# Designing a nanobody against ribosomal protein uS10

The target is small ribosomal subunit protein uS10 from Borrelia duttonii.

Target sequence: MITKDKIRVRLFSFDVKILDQSAESIVRAVQKSKAQIKGPIPLPTKIKKYTVLRSPHVNKKSREQFEMRTHKRLIDILEPTSALMDSLMKLELPAGVEVDIKQ

Starting nanobody, numbered sequentially rather than by an antibody scheme: EVQLVESGGGLVQPGGSLTLSCAASGFTFSTYNMAWYRQAPGKKRELVAFILPGGGAAYMDSVKGRFTISRDNAKNSVYLQMNSLRAEDTAVYYCAARRARSDDRSWGQGTLVTVSS

Predicted complex (target, then binder):
Amino acid sequence: MITKDKIRVRLFSFDVKILDQSAESIVRAVQKSKAQIKGPIPLPTKIKKYTVLRSPHVNKKSREQFEMRTHKRLIDILEPTSALMDSLMKLELPAGVEVDIKQ
Amino acid sequence: EVQLVESGGGLVQPGGSLTLSCAASGFTFSTYNMAWYRQAPGKKRELVAFILPGGGAAYMDSVKGRFTISRDNAKNSVYLQMNSLRAEDTAVYYCAARRARSDDRSWGQGTLVTVSS
């Protein structure tokens, strides 16, 4: 069963730096287990825009528009081993990085 | 201190179903990775399934499609639904908890599952 099992890991963060650091950590863990890897692949950034009024200076010039950007990375791991599964469970990801694992 | 208490083990016929539960205390449950392991007589303890704080789950090939891991953060509990049980699933099942930043795992006492005619 060459490609029967695949683990799809999606990473999400507002902070690109910690996102890419986290993706690199996963790649290193996979390489140590000698499993095959595809990615990390950048996925389209989700952008949400907000308009807020600053409380002490409520006027036209005090209005600010903010963007919240959710950056995403995709990593596919082919033919994962028991050792790789154990390593995935151990991963240390910084606060602000969310992980979704689908198999 | 982390405490994990498994329950729900017992004797079941092949093809049957069983639900294991693990009650957790002594830590912030919602931030921990949770897992089930099993150990058959004369065998090494092996991972069965794990579940991340956000609900993402992964399974070993031997149980994929038959077992489902879930968690209830409000009850500080993790569950293993076991369907289509086979004789080779006979083992002591252990609940495990791990922080994302720690190599240390906390273990429960185990619950025996016997699949026999």
């Amino acid at each position: 069963m060459i490609t029967k099992d695949k683990i799809r890991v999606r990473l999400f963060s507002f902070d690109v730096k910690i996102l890419d650091q986290s993706a690199e950590s996963i790649v290193r863990a996979v390489q140590k287990s000698k499993a095959q890897i595809k990615g990390p692949i950048p996925l389209p950034t989700k952008i949400k825009k907000y308009t807020v009024l600053r409380s002490p200076h409520v006027n036209k010039k005090s209005r600010e528009q903010f963007e919240m950007r959710t950056h995403k990375r995709l990593i596919d791991i082919l033919e994962p081993t028991s050792a790789l599964m154990d390593s995935l469970m151990k991963l240390e990801l910084p606060a602000g990085v969310e992980v979704d694992i689908k198999q | 201190e982390v405490q994990l208490v498994e329950s729900g083990g017992g004797l079941v016929q092949p093809g049957g179903s069983l639900t294991l539960s693990c009650a957790a205390s002594g830590f912030t449950f919602s931030t921990y990775n949770m897992a089930w392991y099993r150990q058959a007589p004369g065998k090494k303890r092996e991972l069965v399934a794990f579940i991340l704080p956000g609900g993402g789950a992964a399974y070993m090939d031997s149980v994929k499609g038959r077992f489902t891991i879930s968690r209830d953060n409000a009850k500080n509990s993790v569950y293993l639904q076991m369907n289509s049980l086979r004789a080779e699933d006979t083992a002591v099942y252990y609940c495990a908890a791990r922080r994302a930043r720690s190599d240390d795992r906390s273990w429960g006492q185990g619950t025996l599952v016997t699949v026999s005619s």

All structures and binding changes here come from computational prediction, not from measurement.

## CDR3 beside the target's K90

The first candidate combines Y59->L in the binder's CDR2 with R98->D in its CDR3. Y59 makes a backbone hydrogen bond to target Q103, while R98 rests against target K90, bringing two positive charges together. The pair is predicted to weaken binding, so the starting design remains the reference, the best design so far. No reliable pose emerges to explain the loss. An aspartate might seem a natural partner for lysine, but its effect cannot be separated from that of the leucine.

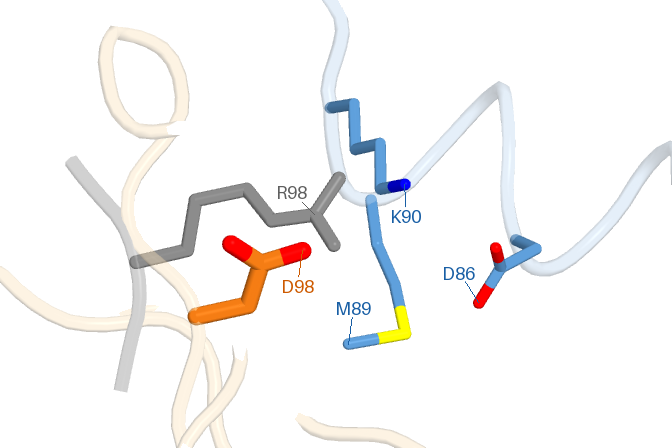
R98->D near target D86, M89 and K90, with the old side chain in gray, the new one in orange and target residues in blue. Throughout, dashed lines are the polar contacts of just the one model drawn; a bond that most other predictions lack is treated as absent in the text.

The next candidate carries only R98->G, replacing the same arginine beside target K90. The result is a large predicted gain, and this design becomes the reference. G98 just grazes target M89, and binder L52 picks up a contact with target D100. Removing the arginine probably relieves both charge repulsion and crowding against the target helix that carries M89 and K90.

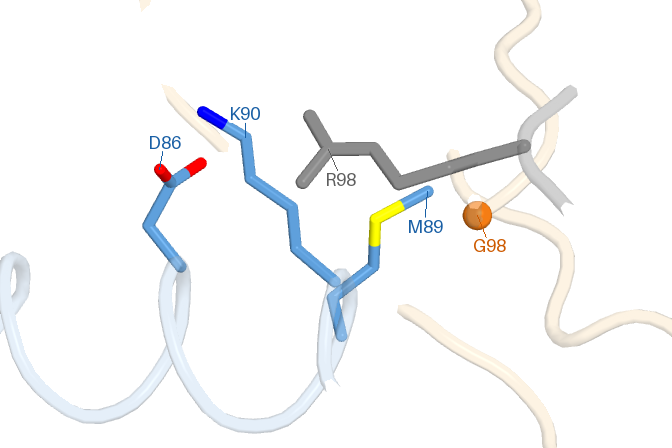
R98->G with target D86, M89 and K90.

## CDR1 and CDR2 across the target's helix and strand

A58->N changes a CDR2 alanine that lightly brushes target I7, M85, I101 and Q103. It is computed to be strongly unfavorable. The complex is too uncertain for new contacts to be read, but a larger, polar amide may fit poorly among these mostly hydrophobic neighbors.

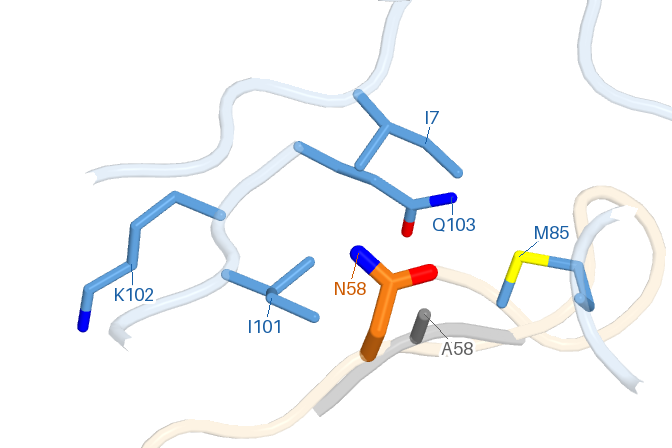
A58->N with target I7, M85, I101, K102 and Q103.

N33->M and A96->L come together. In CDR1, N33 hydrogen bonds to the backbone of target M89, a residue that A96 in CDR3 only just reaches. Predicted binding weakens sharply, and the binder has no dependable placement. Methionine cannot donate the hydrogen bond that asparagine's amide can, which is one plausible cause, although the leucine may also contribute.

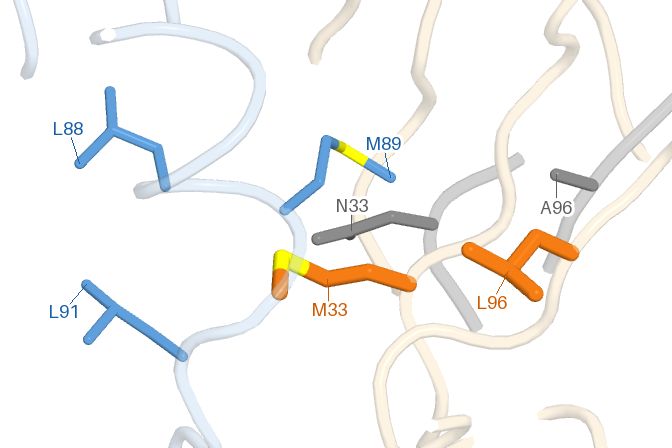
N33->M and A96->L with target L88, M89 and L91.

M34->Y alters a CDR1 residue in marginal contact with target M89. The outcome is a predicted loss. Y34 is just as marginal a contact, but its surroundings shift. Binder N33 now packs against target M89 and bonds to the backbone of L91, binder A57 forms a backbone hydrogen bond with target I101, and binder L52 leaves target D100. These changes do not explain the loss. Position 34 usually faces a nanobody's core, so a tyrosine may strain the fold.

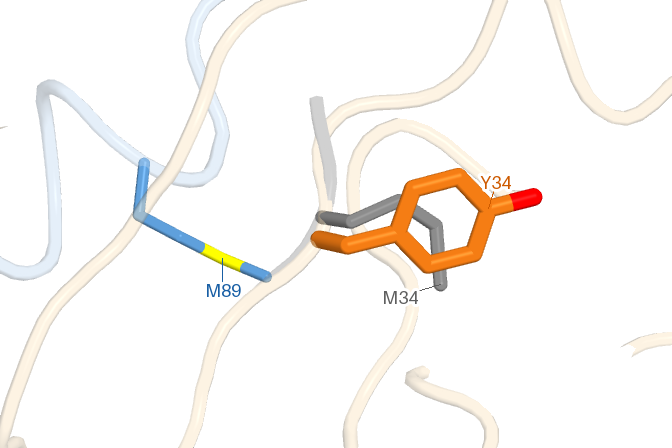
M34->Y with target M89.

F50->L replaces a CDR2 ring that lies against target M85, L88 and M89 in the helix and I101 in the strand. This edit is predicted to weaken binding. Leucine keeps only the packing against M85, while binder M60 loses target M85 and binder K64 loses target Q103. Hydrophobicity alone seems insufficient here, since the broad ring spans a patch that leucine covers only in part.

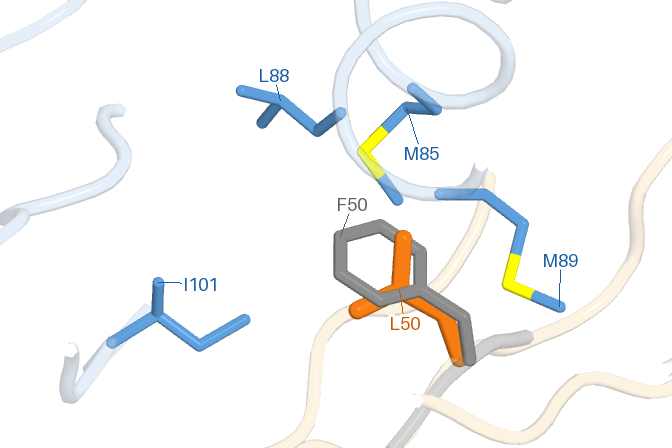
F50->L with target M85, L88, M89 and I101.

L52->F changes the CDR2 residue lying along target V99, D100 and I101. It is computed to be favorable and joins R98->G in the reference. F52 holds on to V99 and I101, though not D100. Binder N33 adds a hydrogen bond to the backbone of target L91, and binder A58 settles against target I101. A flat ring probably suits the strand's nonpolar surface and helps seat the neighboring residues.

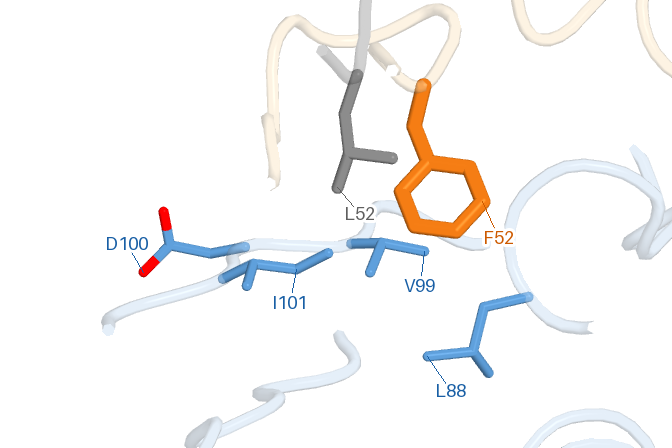
L52->F with target L88, V99, D100 and I101.

F50->V returns to the binder ring that covers target M85, L88, M89 and I101. A large predicted loss follows. Valine retains only M89, and the interface rearranges. Binder N33 and F52 gain contacts with target L88, but F52 leaves target V99. Binder A58 trades target I101 for M85, and binder M60 loses target S82. Both smaller aliphatic side chains fall short of phenylalanine, which suggests that position 50 needs enough reach to bridge helix and strand.

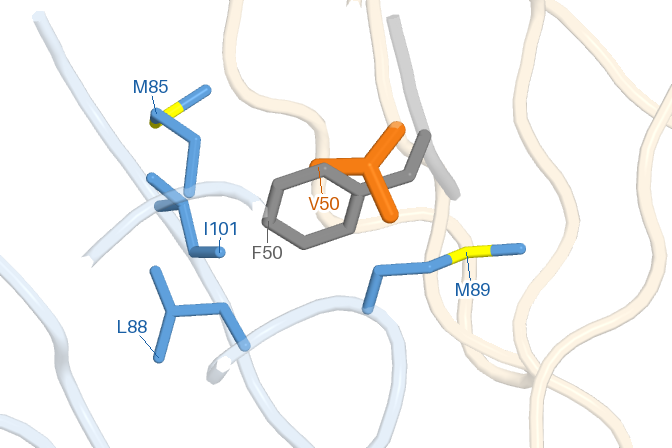
F50->V with target M85, L88, M89 and I101.

## CDR3 along the target's M89, K90 and E92

R99->S replaces a binder arginine that lies against target E92 and forms a salt bridge with it. Predicted binding is essentially unchanged, and the reference keeps R99. Serine only skims target K90 and E92, while binder A100 moves against E92 and binder L47 against target M89. The new packing may compensate, or the salt bridge may be worth little, as is common for ion pairs exposed to water.

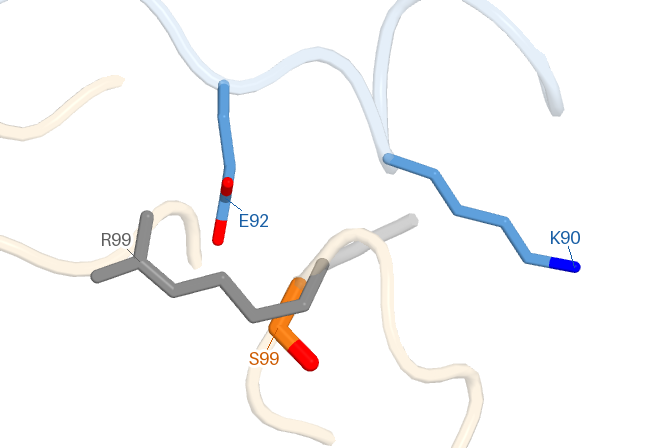
R99->S with target K90 and E92.

S102->E puts a negative charge at a binder position with no consistent target contact. The edit is computed to be neutral and is not kept. E102 packs against target K90 and forms a salt bridge with it, but also sits near the negative target D86. Attraction and repulsion may roughly cancel, because a charge placed beside this helix can feel both residues.

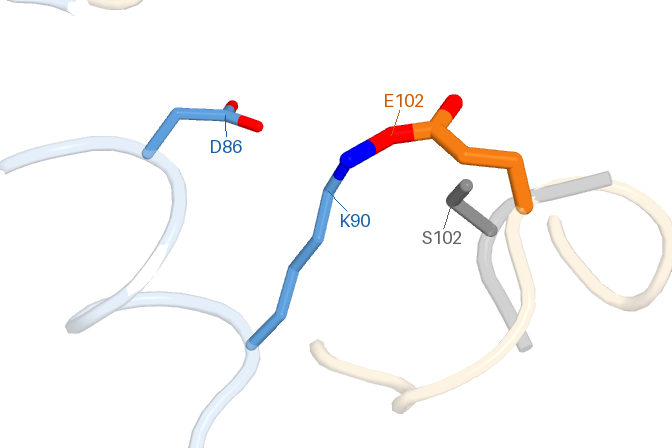
S102->E with target D86 and K90.

R105->P changes a binder arginine that, in the current reference, makes only glancing contact with target M89. There is no clear predicted gain or loss, so the reference stands. Proline rests against target K90, and the backbone of binder S102 forms a hydrogen bond to that lysine. The loop apparently tolerates proline's restricted backbone without profiting from the added contacts.

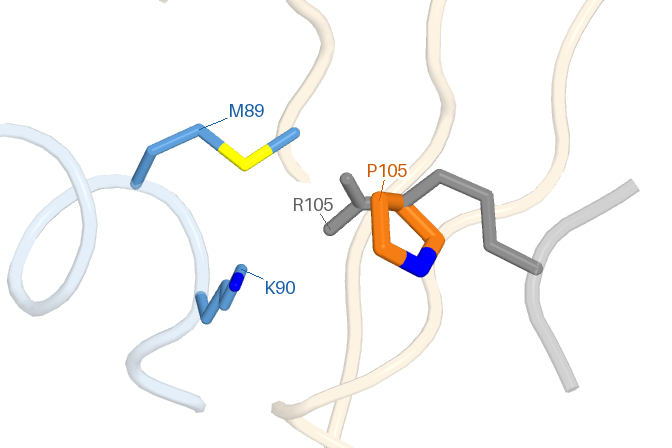
R105->P with target M89 and K90.

R105->L swaps the same arginine, at the fringe of target M89, for a branched hydrophobic side chain. Computed binding stays about level, and the edit is left behind. Leucine packs against target M89 and K90. Elsewhere, binder D103 forms a salt bridge with K90, binder A100 meets target E92, and binder D61 presses against the like-charged target D5. With arginine, proline and leucine faring alike, position 105 appears permissive.

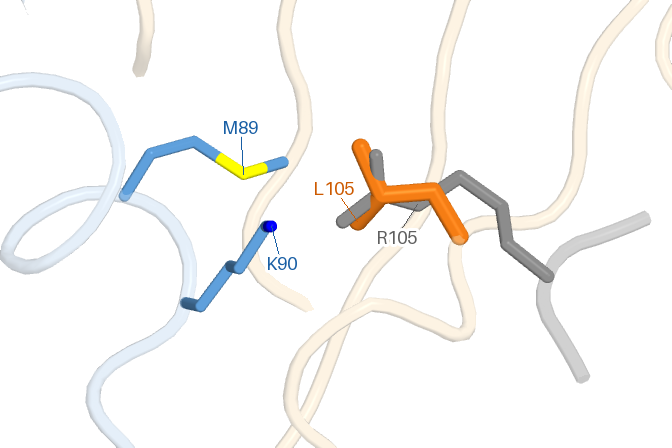
R105->L with target M89 and K90.

A96->I enlarges a binder alanine that scarcely reaches target M89. It makes little predicted difference and is not carried forward. Isoleucine has no steady target contact, although binder Y37 gains packing against M89, and target E92 gains packing from binder A100 and a salt bridge from binder R101. Tolerance of bulk here hints that N33->M drove the earlier paired loss, but both the side chain and the reference differ, so the question stays open.

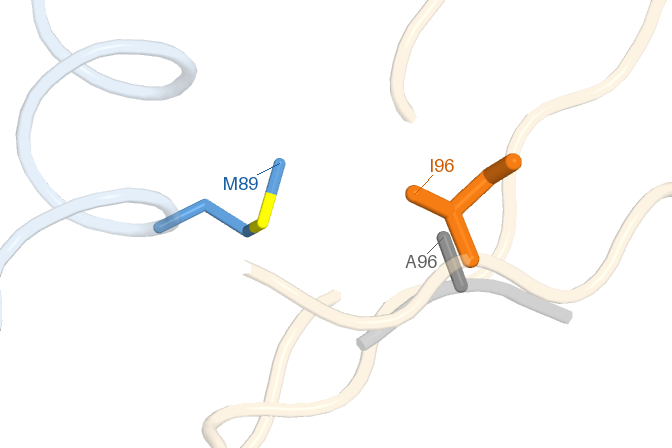
A96->I with target M89.

## The central patch and its edges

Y59->I changes the CDR2 residue whose backbone hydrogen bonds to target Q103. The computed effect is probably unfavorable, and the tyrosine stays. I59 preserves the hydrogen bond, so the contacts offer no explanation. Tyrosine may help support the binder's own structure in this region.

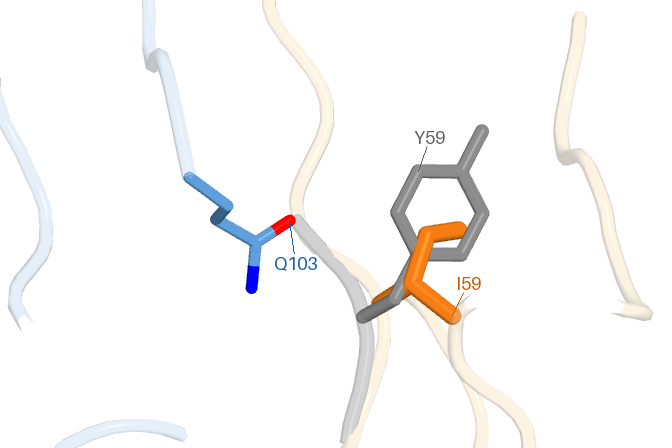
Y59->I with target Q103.

G98->I restores a side chain where the binder's glycine just grazes target M89. The edit is predicted to weaken binding. Isoleucine packs against target M89 and K90, binder F52 reaches target L93, and binder A100 reaches target E92. However, binder A35 loses M89, binder Y37 loses its hydrogen bond to target D86, and binder L47 slides from target M85 to M89. Since an uncharged residue also does worse than glycine, bulk at position 98 probably displaces the helix from its other partners.

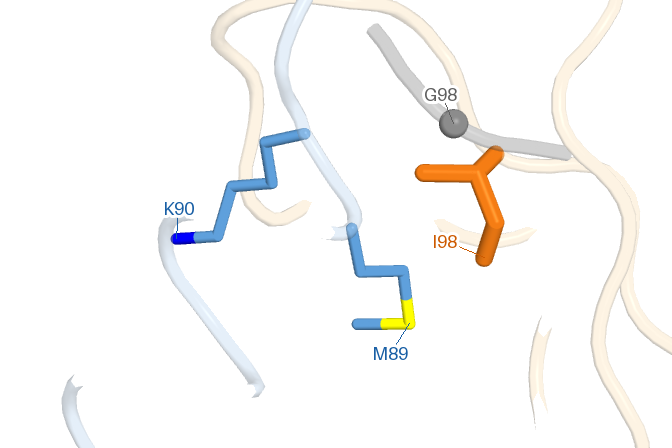
G98->I with target M89 and K90.

A35->K replaces a CDR1 alanine whose methyl group sits against target M89. The predicted loss is large, and no trustworthy pose is found. A long, charged lysine likely has neither room nor a compensating charge in this close, nonpolar contact.

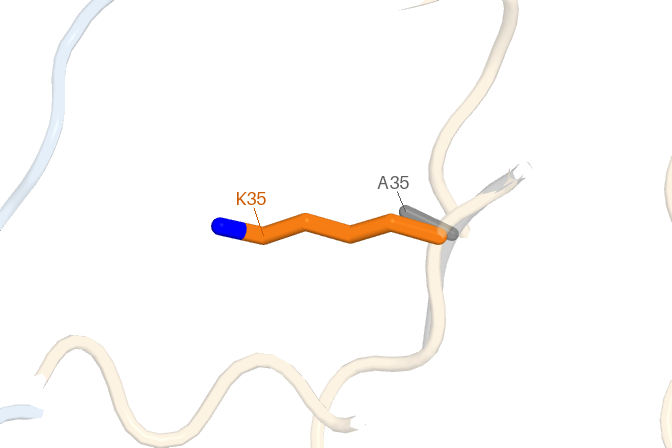
A35->K, with the old binder laid onto the new pose and no target residue near enough to draw.

A100->W places a large ring at a CDR3 position that only brushes target K90. Binding is predicted to remain about the same, and the reference keeps its alanine. Tryptophan lies against target E92. This charged edge of the site probably has room for the ring but little hydrophobic surface to reward it.

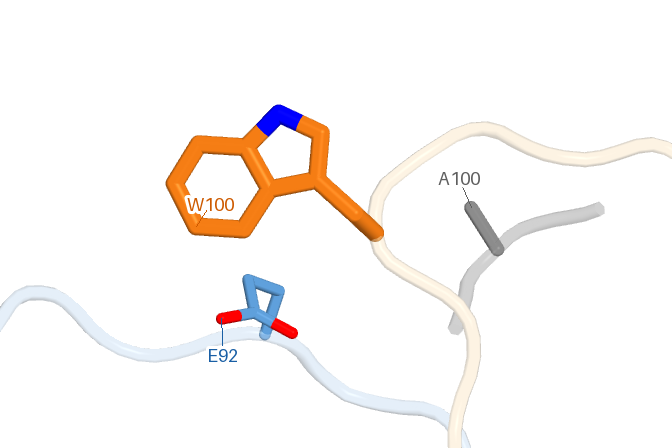
A100->W with target E92, the old binder laid onto the new pose.

F52->Y and A97->V are made together. Binder F52 packs against target V99 and I101, while binder A97 is in faint contact with target M89. The pair gives a slight predicted gain, and both edits enter the reference. Y52 keeps the strand contacts and adds a hydrogen bond to the backbone of target L88. V97 has no persistent target contact, while binder Y37 and L47 both gain packing against M89. The tyrosine hydroxyl is a plausible source of the gain, but no candidate separates it from an indirect effect of the valine.

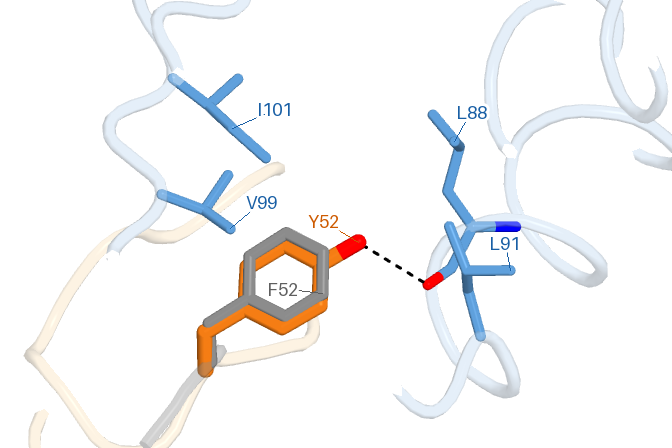
F52->Y with target L88, L91, V99 and I101.

## The whole interface

The best design overall carries F52's replacement by tyrosine together with the CDR3 edits, amounting to L52->Y, A97->V and R98->G. It is predicted to bind far more strongly than the starting nanobody, with a confidently modelled interface.

Final sequence: EVQLVESGGGLVQPGGSLTLSCAASGFTFSTYNMAWYRQAPGKKRELVAFIYPGGGAAYMDSVKGRFTISRDNAKNSVYLQMNSLRAEDTAVYYCAVGRARSDDRSWGQGTLVTVSS

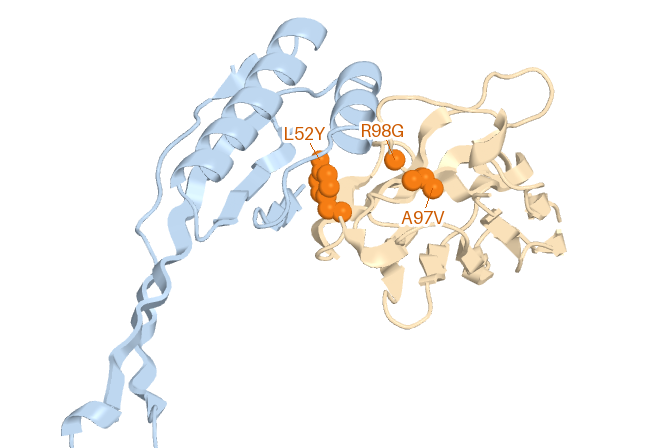
The final complex, with the target in pale blue, the binder in pale orange and side chains that differ from the start as orange spheres.

The predictions favor a binder that covers the target's hydrophobic patch of M85, L88, M89, V99 and I101 with two aromatic rings. Phenylalanine at binder position 50 bridges helix and strand. Phenylalanine or tyrosine at 52 covers the strand, with tyrosine also able to reach the backbone of target L88. Binder A35, L47, A58 and M60 supply the surrounding packing, and hydrogen bonds run from binder N33 to the target backbone at M89 and L91, from binder Y37 to target D86, and from the backbone of binder Y59 to target Q103.

Around those rings, the predictions favor small binder residues: glycine at 98 and alanine at 35 and 58. They argue against bulk at 98, larger polar or charged side chains at 35 and 58, smaller aliphatic ones at 50, and tyrosine at 34. Keeping N33 and Y59 looks prudent, on weaker evidence. Binder positions 99, 100, 102 and 105 tolerate the edits tried, but their added contacts with target K90 and E92 bring no clear predicted gain, so a close fit over the hydrophobic patch appears to matter more than extra contacts at its charged edge.